Mutating a nanobody against an FeS cluster biogenesis domain

A site built largely from beta strands poses a mixed chemical problem: a binder has to cover hydrophobic side chains while finding partners for the backbone groups and charges that it takes out of water. The site here belongs to an FeS cluster biogenesis domain-containing protein from Cytophagia, and the binder is a 125-residue nanobody.

Target: MSNTGAPVRFTESAKANLLPLVHDGKMPEPFIRVGMKGGTCGGTYVLGFDSKTEFDEEYLIDEIPLLIDRRQLLFVLGTEIDFEARANGFYLHKPSTL

Starting nanobody: QVQLQESGGGLVQPGGSLRLSCAASGLISRINIMGWFRQAPGKEREFVAMISFIFGGIDYADSVKGRFTISRDNGKNTVYLQMDSLKPEDTAVYYCAATTNFLLGSDEEEDYDSWGQGTQVTVSS

The predicted pose of the binder on its target:
Amino acid sequence: MSNTGAPVRFTESAKANLLPLVHDGKMPEPFIRVGMKGGTCGGTYVLGFDSKTEFDEEYLIDEIPLLIDRRQLLFVLGTEIDFEARANGFYLHKPSTL
Amino acid sequence: QVQLQESGGGLVQPGGSLRLSCAASGLISRINIMGWFRQAPGKEREFVAMISFIFGGIDYADSVKGRFTISRDNGKNTVYLQMDSLKPEDTAVYYCAATTNFLLGSDEEEDYDSWGQGTQVTVSS
């Protein structure tokens, strides 16, 4: 598990909305998955509850247990997971610089 | 192994209202977002609305904002689409969809893993 090379990061707002689920044992699955769906030129980000598979790499980031499929790592690397209170939901952002 | 069943479609006059329902069954514990898409004759299927179960976020296509309202029952396994001020342009087959994703902006077909068979809504005089 890498602390300085974490593949994604959570904003303070995202942590505030996820950590209660983690701490209170209210996650319906053991991990949160960050990934891609579609696999075509129009693939989109996924953030959801999931269980580990043989393709997954496990991370613990800010006390949040997280999975990324190794085959998708480059597609999600460097994303920021944020919560928008006005929209009452989550977004993934890629930084404008690499 | 999630099954979705839509109901409530029909024929309605312009300016009228319909309420669609979508019941989810099977392996529903992992569903976090349910939504509605529609497909008019000769057109691609397009996003209509979505609701996130755990975090409560709601999103709509611009073409239906202010006229359509998505909601869900307390049990998390039925979602409704209240359609008011209906126009002929709203004529389409309406599909219910579900996914484990929590992201708002899940407005692409590829975001959704489970689909209903569709219910016809026809708006005409």

All structures, and all verdicts on whether a mutation helps or hurts, are computed rather than measured. Numbering is sequential along each chain, with no antibody scheme. Each mutant is made from and compared with the parent, meaning the best design so far.

Following R30K+F55T+G57N, the complex is predicted to be less stable. In the parent, CDR1 Arg30 forms a salt bridge with target Asp50. CDR2 Phe55 rests against target Leu21, Phe83 and Phe90, and both it and binder Gly57 hydrogen bond through their backbones to target Asn88. The mutant cannot be placed reliably, so no single mutation can be blamed, and the parent stays.

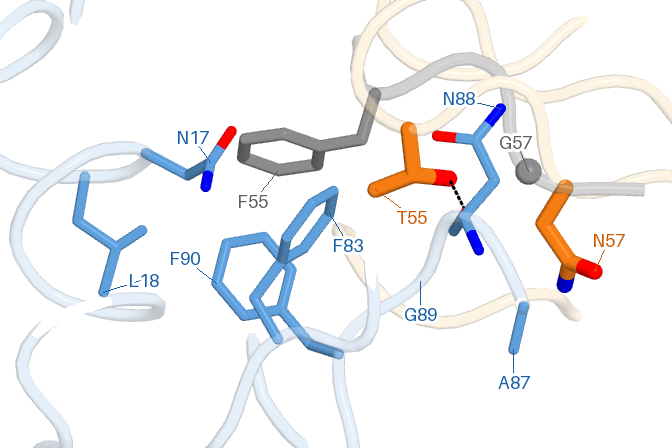
F55T+G57N near target Phe83, Asn88 and Phe90, with old side chains gray, new ones orange and target residues blue. Only one of the repeated predictions is pictured each time, with dashes for its possible hydrogen bonds; the text goes by what most predictions agree on, which may be fewer bonds.

Owing to D111R, the modelled complex strengthens, and this mutant becomes the parent. CDR3 Asp111 had a backbone hydrogen bond to target Lys37, whereas arginine only grazes target Thr44 and Tyr45. Binder Leu104 also gains contact with target Phe90. These small shifts do not clearly explain the gain.

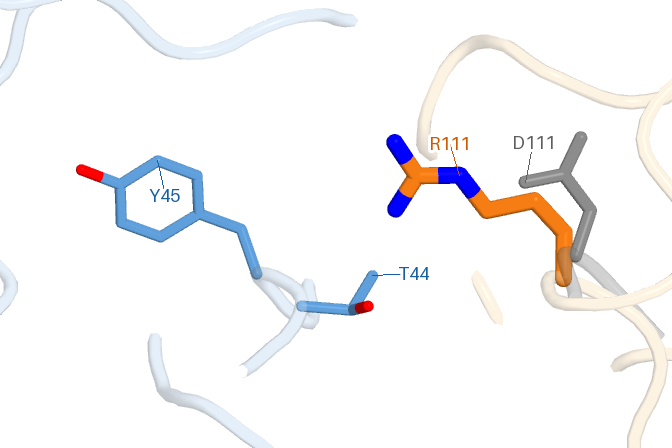
D111R near target Thr44 and Tyr45, with the old binder laid onto the new pose.

In the presence of R30G+G56A+L103M, predicted binding is diminished, so none is kept. Binder Gly30 gives up the parent's salt bridges to target Glu29 and Asp50, while CDR2 Ala56, like glycine, hardly reaches target Asn88. CDR3 Met103 keeps most of leucine's contacts but loses target Phe90. Either the lost charge pairing or the altered packing could be responsible.

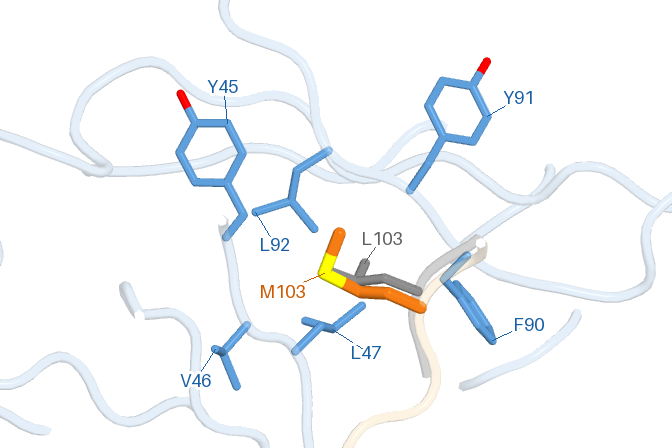
L103M among target Tyr45, Leu47, Phe90 and Leu92.

Following R30K alone, the computed complex is less stable, and the parent stands. Lysine holds the salt bridge to target Asp50 but not to Glu29, perhaps because its amine cannot span both acids as a guanidinium can. Binder Phe102 also loses contact with target Leu18 and a backbone hydrogen bond to target Phe90.

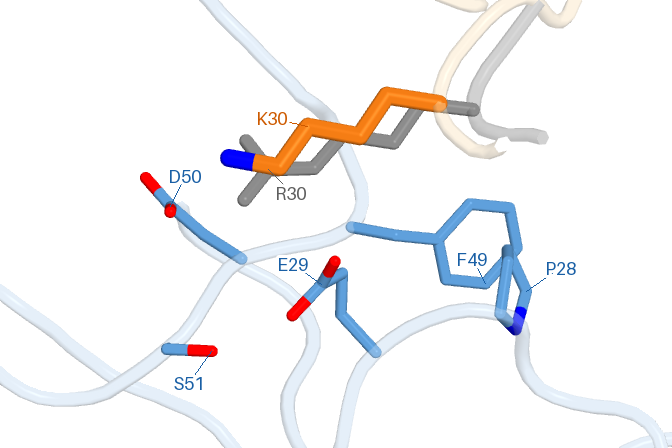
R30K beside target Glu29 and Asp50.

Owing to R30K+T100M, the complex is predicted to strengthen, and both mutations carry forward. CDR3 Thr100 only brushed the target, whereas methionine lies against target Val46, Gly48 and Asp50. Binder Lys30 again pairs with target Asp50. Since R30K alone was unfavorable, the credit goes to Met100, whose longer side chain probably covers surface that threonine cannot reach.

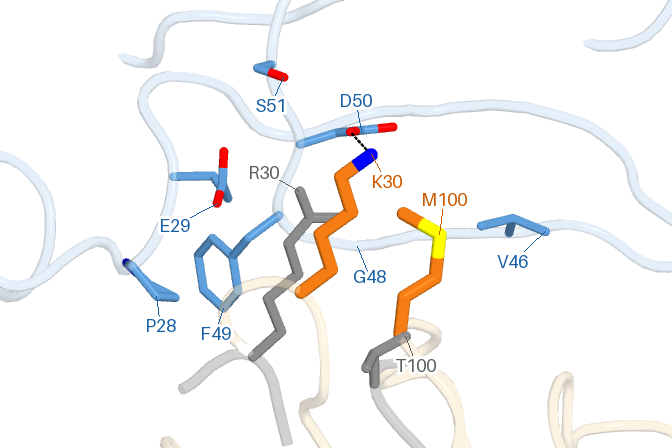
R30K+T100M with target Glu29, Val46, Gly48 and Asp50.

In the presence of N32Y, modelled binding is greatly diminished, and the mutant is dropped. This CDR1 position still touches target Phe49 and adds a hydrogen bond to its backbone, but binder Met100 loses its packing against target Val46, Gly48 and Asp50. The bulky ring may displace the methionine, costing more than the new bond repays.

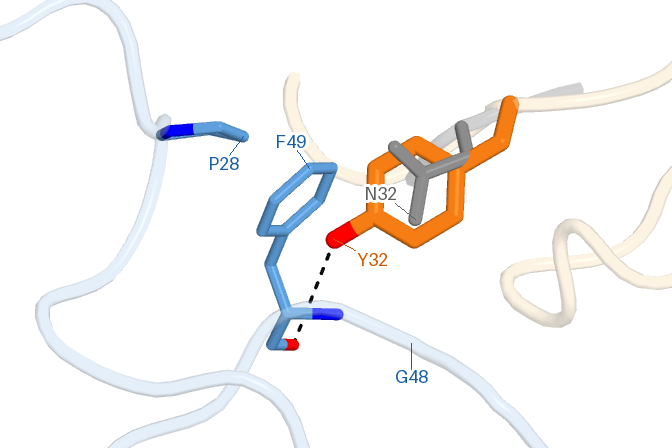
N32Y near target Pro28, Gly48 and Phe49.

Following N101L, the complex is predicted to be far less stable, so asparagine stays. CDR3 Asn101 hydrogen bonds to the backbone of target Tyr45 and Leu47. Leucine touches target Val46 and Leu47, but its side chain cannot make those bonds, which probably leaves polar groups on the strand covered and unpartnered. Binder Met100 loses some packing too.

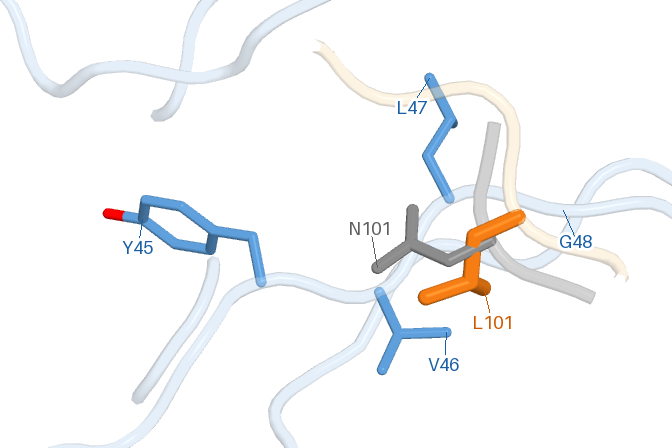
N101L along target Tyr45, Val46 and Leu47.

Owing to L104I, the modelled complex weakens, and leucine is retained. Either isomer at this CDR3 position contacts target Ala87, Gly89, Phe90 and Tyr91 and pairs backbone to backbone with Phe90. The contacts do not explain the loss, though branching nearer the backbone may fit less comfortably.

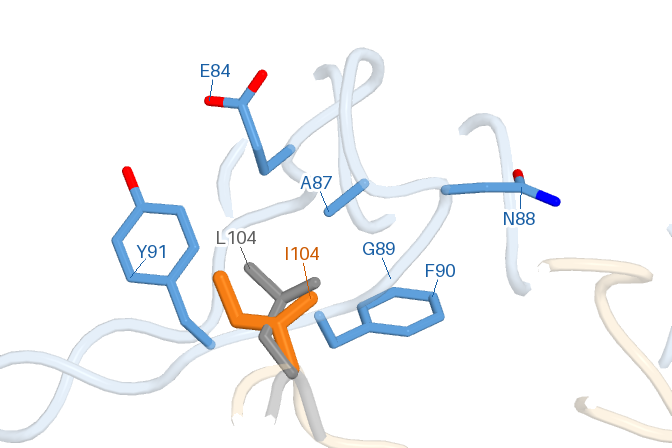
L104I against target Ala87, Gly89, Phe90 and Tyr91.

In the presence of S29Y+L103F, predicted binding falls sharply, and neither is kept. In the parent, CDR1 Ser29 hydrogen bonds to target Glu29, and binder Leu103 nestles between target strand segments Tyr45 to Leu47 and Phe90 to Leu92. Either new ring might be too bulky, but the mutant has no trustworthy bound structure to inspect.

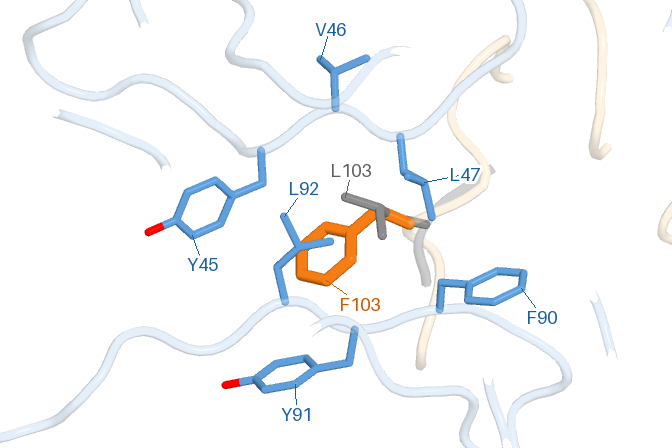
L103F among target Tyr45, Leu47, Phe90 and Leu92.

Following L103Y, the computed complex is much less stable, leaving the parent unchanged. Tyrosine still meets target Tyr45, Tyr91 and Leu92 but loses Val46, Leu47 and Phe90. A flat ring with a polar tip apparently cannot settle between the strands as leucine does.

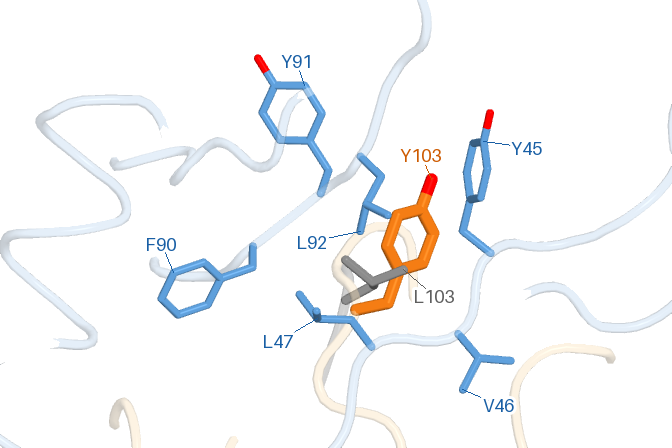
L103Y among target Tyr45, Leu47, Tyr91 and Leu92.

Owing to F102V, the complex is predicted to weaken greatly, so phenylalanine stays. CDR3 Phe102 contacts target Leu18, Leu47, Gly48, Phe49 and Phe90. Valine preserves the backbone hydrogen bond with target Leu47 but no longer reaches Leu18, Gly48 or Phe90, probably leaving a hydrophobic hollow underfilled.

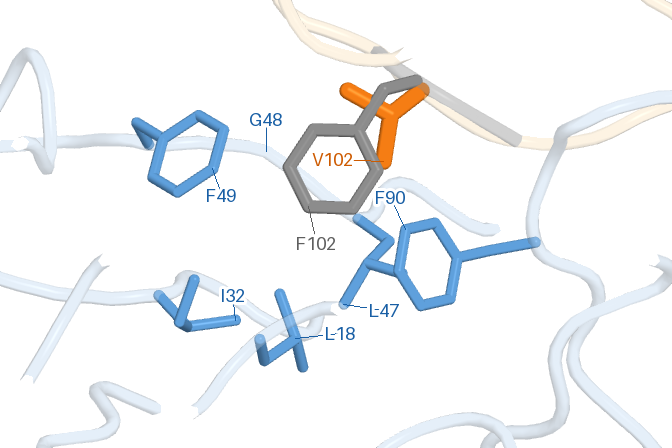
F102V with target Leu18, Leu47, Phe49 and Phe90.

In the presence of G57N, modelled binding is enhanced, and this mutant becomes the parent. Binder Gly57 had no persistent contact in the previous parent. Asparagine leans on target Asn88 and hydrogen bonds to both its backbone and side chain, so a small amide seems well matched to this polar spot.

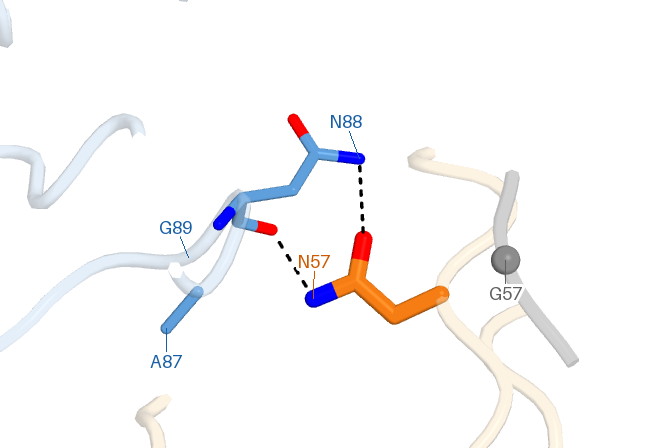
G57N beside target Ala87, Asn88 and Gly89.

Following F55T+S106Q+R111D, the complex is predicted to be more stable, and all three carry forward. Binder Thr55 gives up the ring's contacts with target Leu21 and Phe49, keeps Phe90 and hydrogen bonds with Asn88. In CDR3, Gln106 makes no lasting contact, like the serine before it, and the restored Asp111 regains its backbone bond to target Lys37. The added polar contacts may outweigh the lost packing, but no mutation is isolated. The parent now holds all the mutations of the first mutant, which suggests that their effect depends on background.

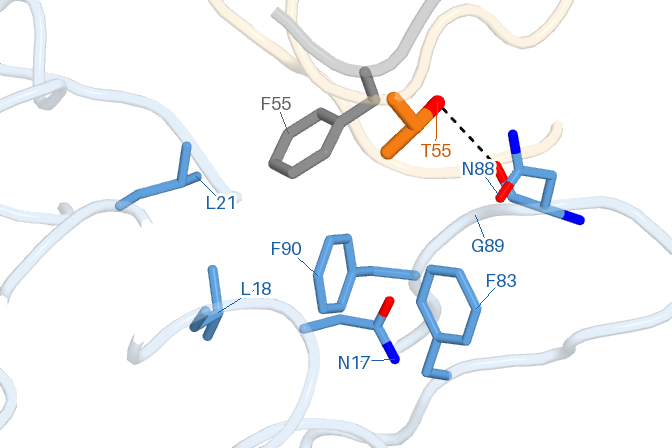
F55T near target Leu21, Phe83, Asn88 and Phe90.

Owing to Y112T, the modelled complex weakens severely, and tyrosine is kept. CDR3 Tyr112 only skims target Lys37, so direct contacts do not account for this. The mutant has no dependable placement on the target, possibly because the ring supports the shape of its own loop.

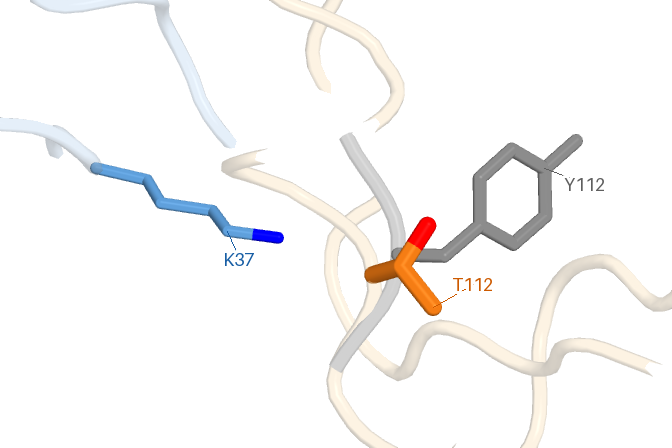
Y112T near target Lys37, with the mutant laid onto the parent's pose.

In the presence of L103R+L104M, predicted binding is strongly diminished, and the pair is discarded. Binder Arg103 hydrogen bonds to target Thr44 and the Tyr45 backbone but loses Val46, Phe90 and Tyr91. Binder Met104 keeps leucine's contacts and adds target Tyr91. A charge in a hydrophobic slot is the likelier cause, although the two mutations are not separated.

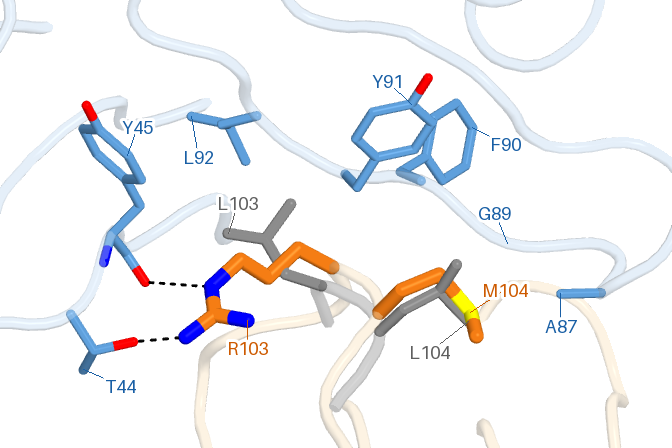
L103R+L104M with target Thr44, Tyr45, Phe90 and Tyr91.

Following I54L+L104R+D111H, the computed complex is far less stable, and the parent stays. CDR2 Leu54 keeps target Phe49 and adds Leu21. Binder Arg104 retains its backbone bond but stops packing against target Gly89 and Phe90, and binder His111 loses the bond to target Lys37. Either loss could matter, and the blame cannot be divided.

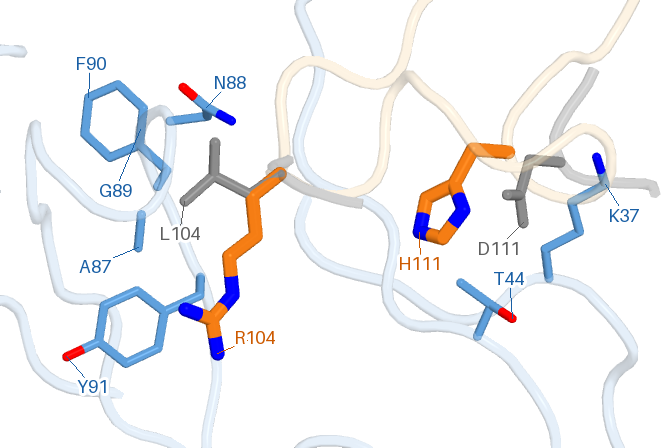
L104R+D111H with target Lys37, Ala87, Phe90 and Tyr91.

Owing to N101D, the complex is expected to weaken, so the mutation is not adopted. Aspartate gains a salt bridge to target Lys37, but binder Asp113 loses its own, and the hydrogen bond to the target Tyr45 backbone disappears. The charge pair seems merely to change hands while the amide donor is lost, consistent with the leucine result here.

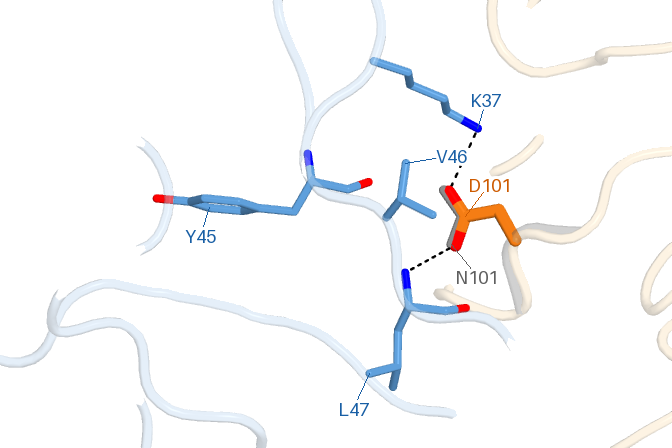
N101D near target Lys37, Tyr45 and Leu47.

The best design overall is therefore R30K+F55T+G57N+T100M+S106Q. It is predicted to bind far better than the start, and its interface is modelled with confidence.

Final nanobody: QVQLQESGGGLVQPGGSLRLSCAASGLISKINIMGWFRQAPGKEREFVAMISFITGNIDYADSVKGRFTISRDNGKNTVYLQMDSLKPEDTAVYYCAATMNFLLGQDEEEDYDSWGQGTQVTVSS

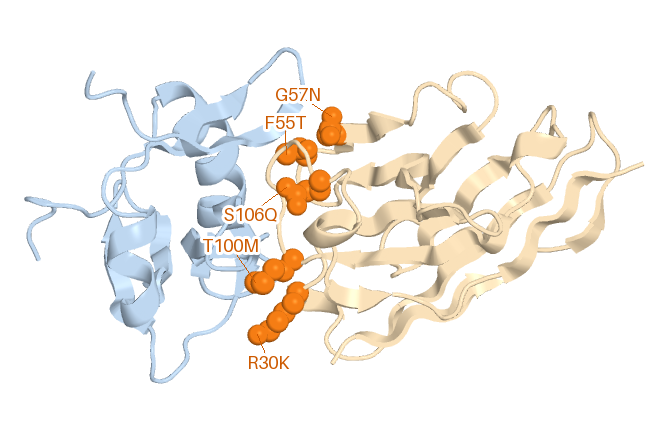
The whole final complex, with the target pale blue, the binder pale orange and side chains that differ from the start as orange spheres.

For this target, the predictions favor a closely fitted CDR3. They want an amide at binder position 101 for the backbone of target Tyr45 and Leu47, a large aromatic at 102 reaching target Leu18, Phe49 and Phe90, and leucines at 103 and 104, the latter bonded through its backbone to target Phe90. Methionine is preferred to threonine at binder position 100.

Around that core, the predictions favor a positive charge at binder position 30 facing target Glu29 and Asp50, and asparagine at 57 near target Ala87 and Asn88. Threonine at binder position 55 works in combination, and binder Asp113 pairs with target Lys37. They disfavor tyrosine at binder positions 32 or 103, a smaller residue at 102, isoleucine at 104, loss of the amide at 101 and loss of the ring at 112. Less certainly, since it appears only alongside other mutations, they also argue against arginine in place of either core leucine.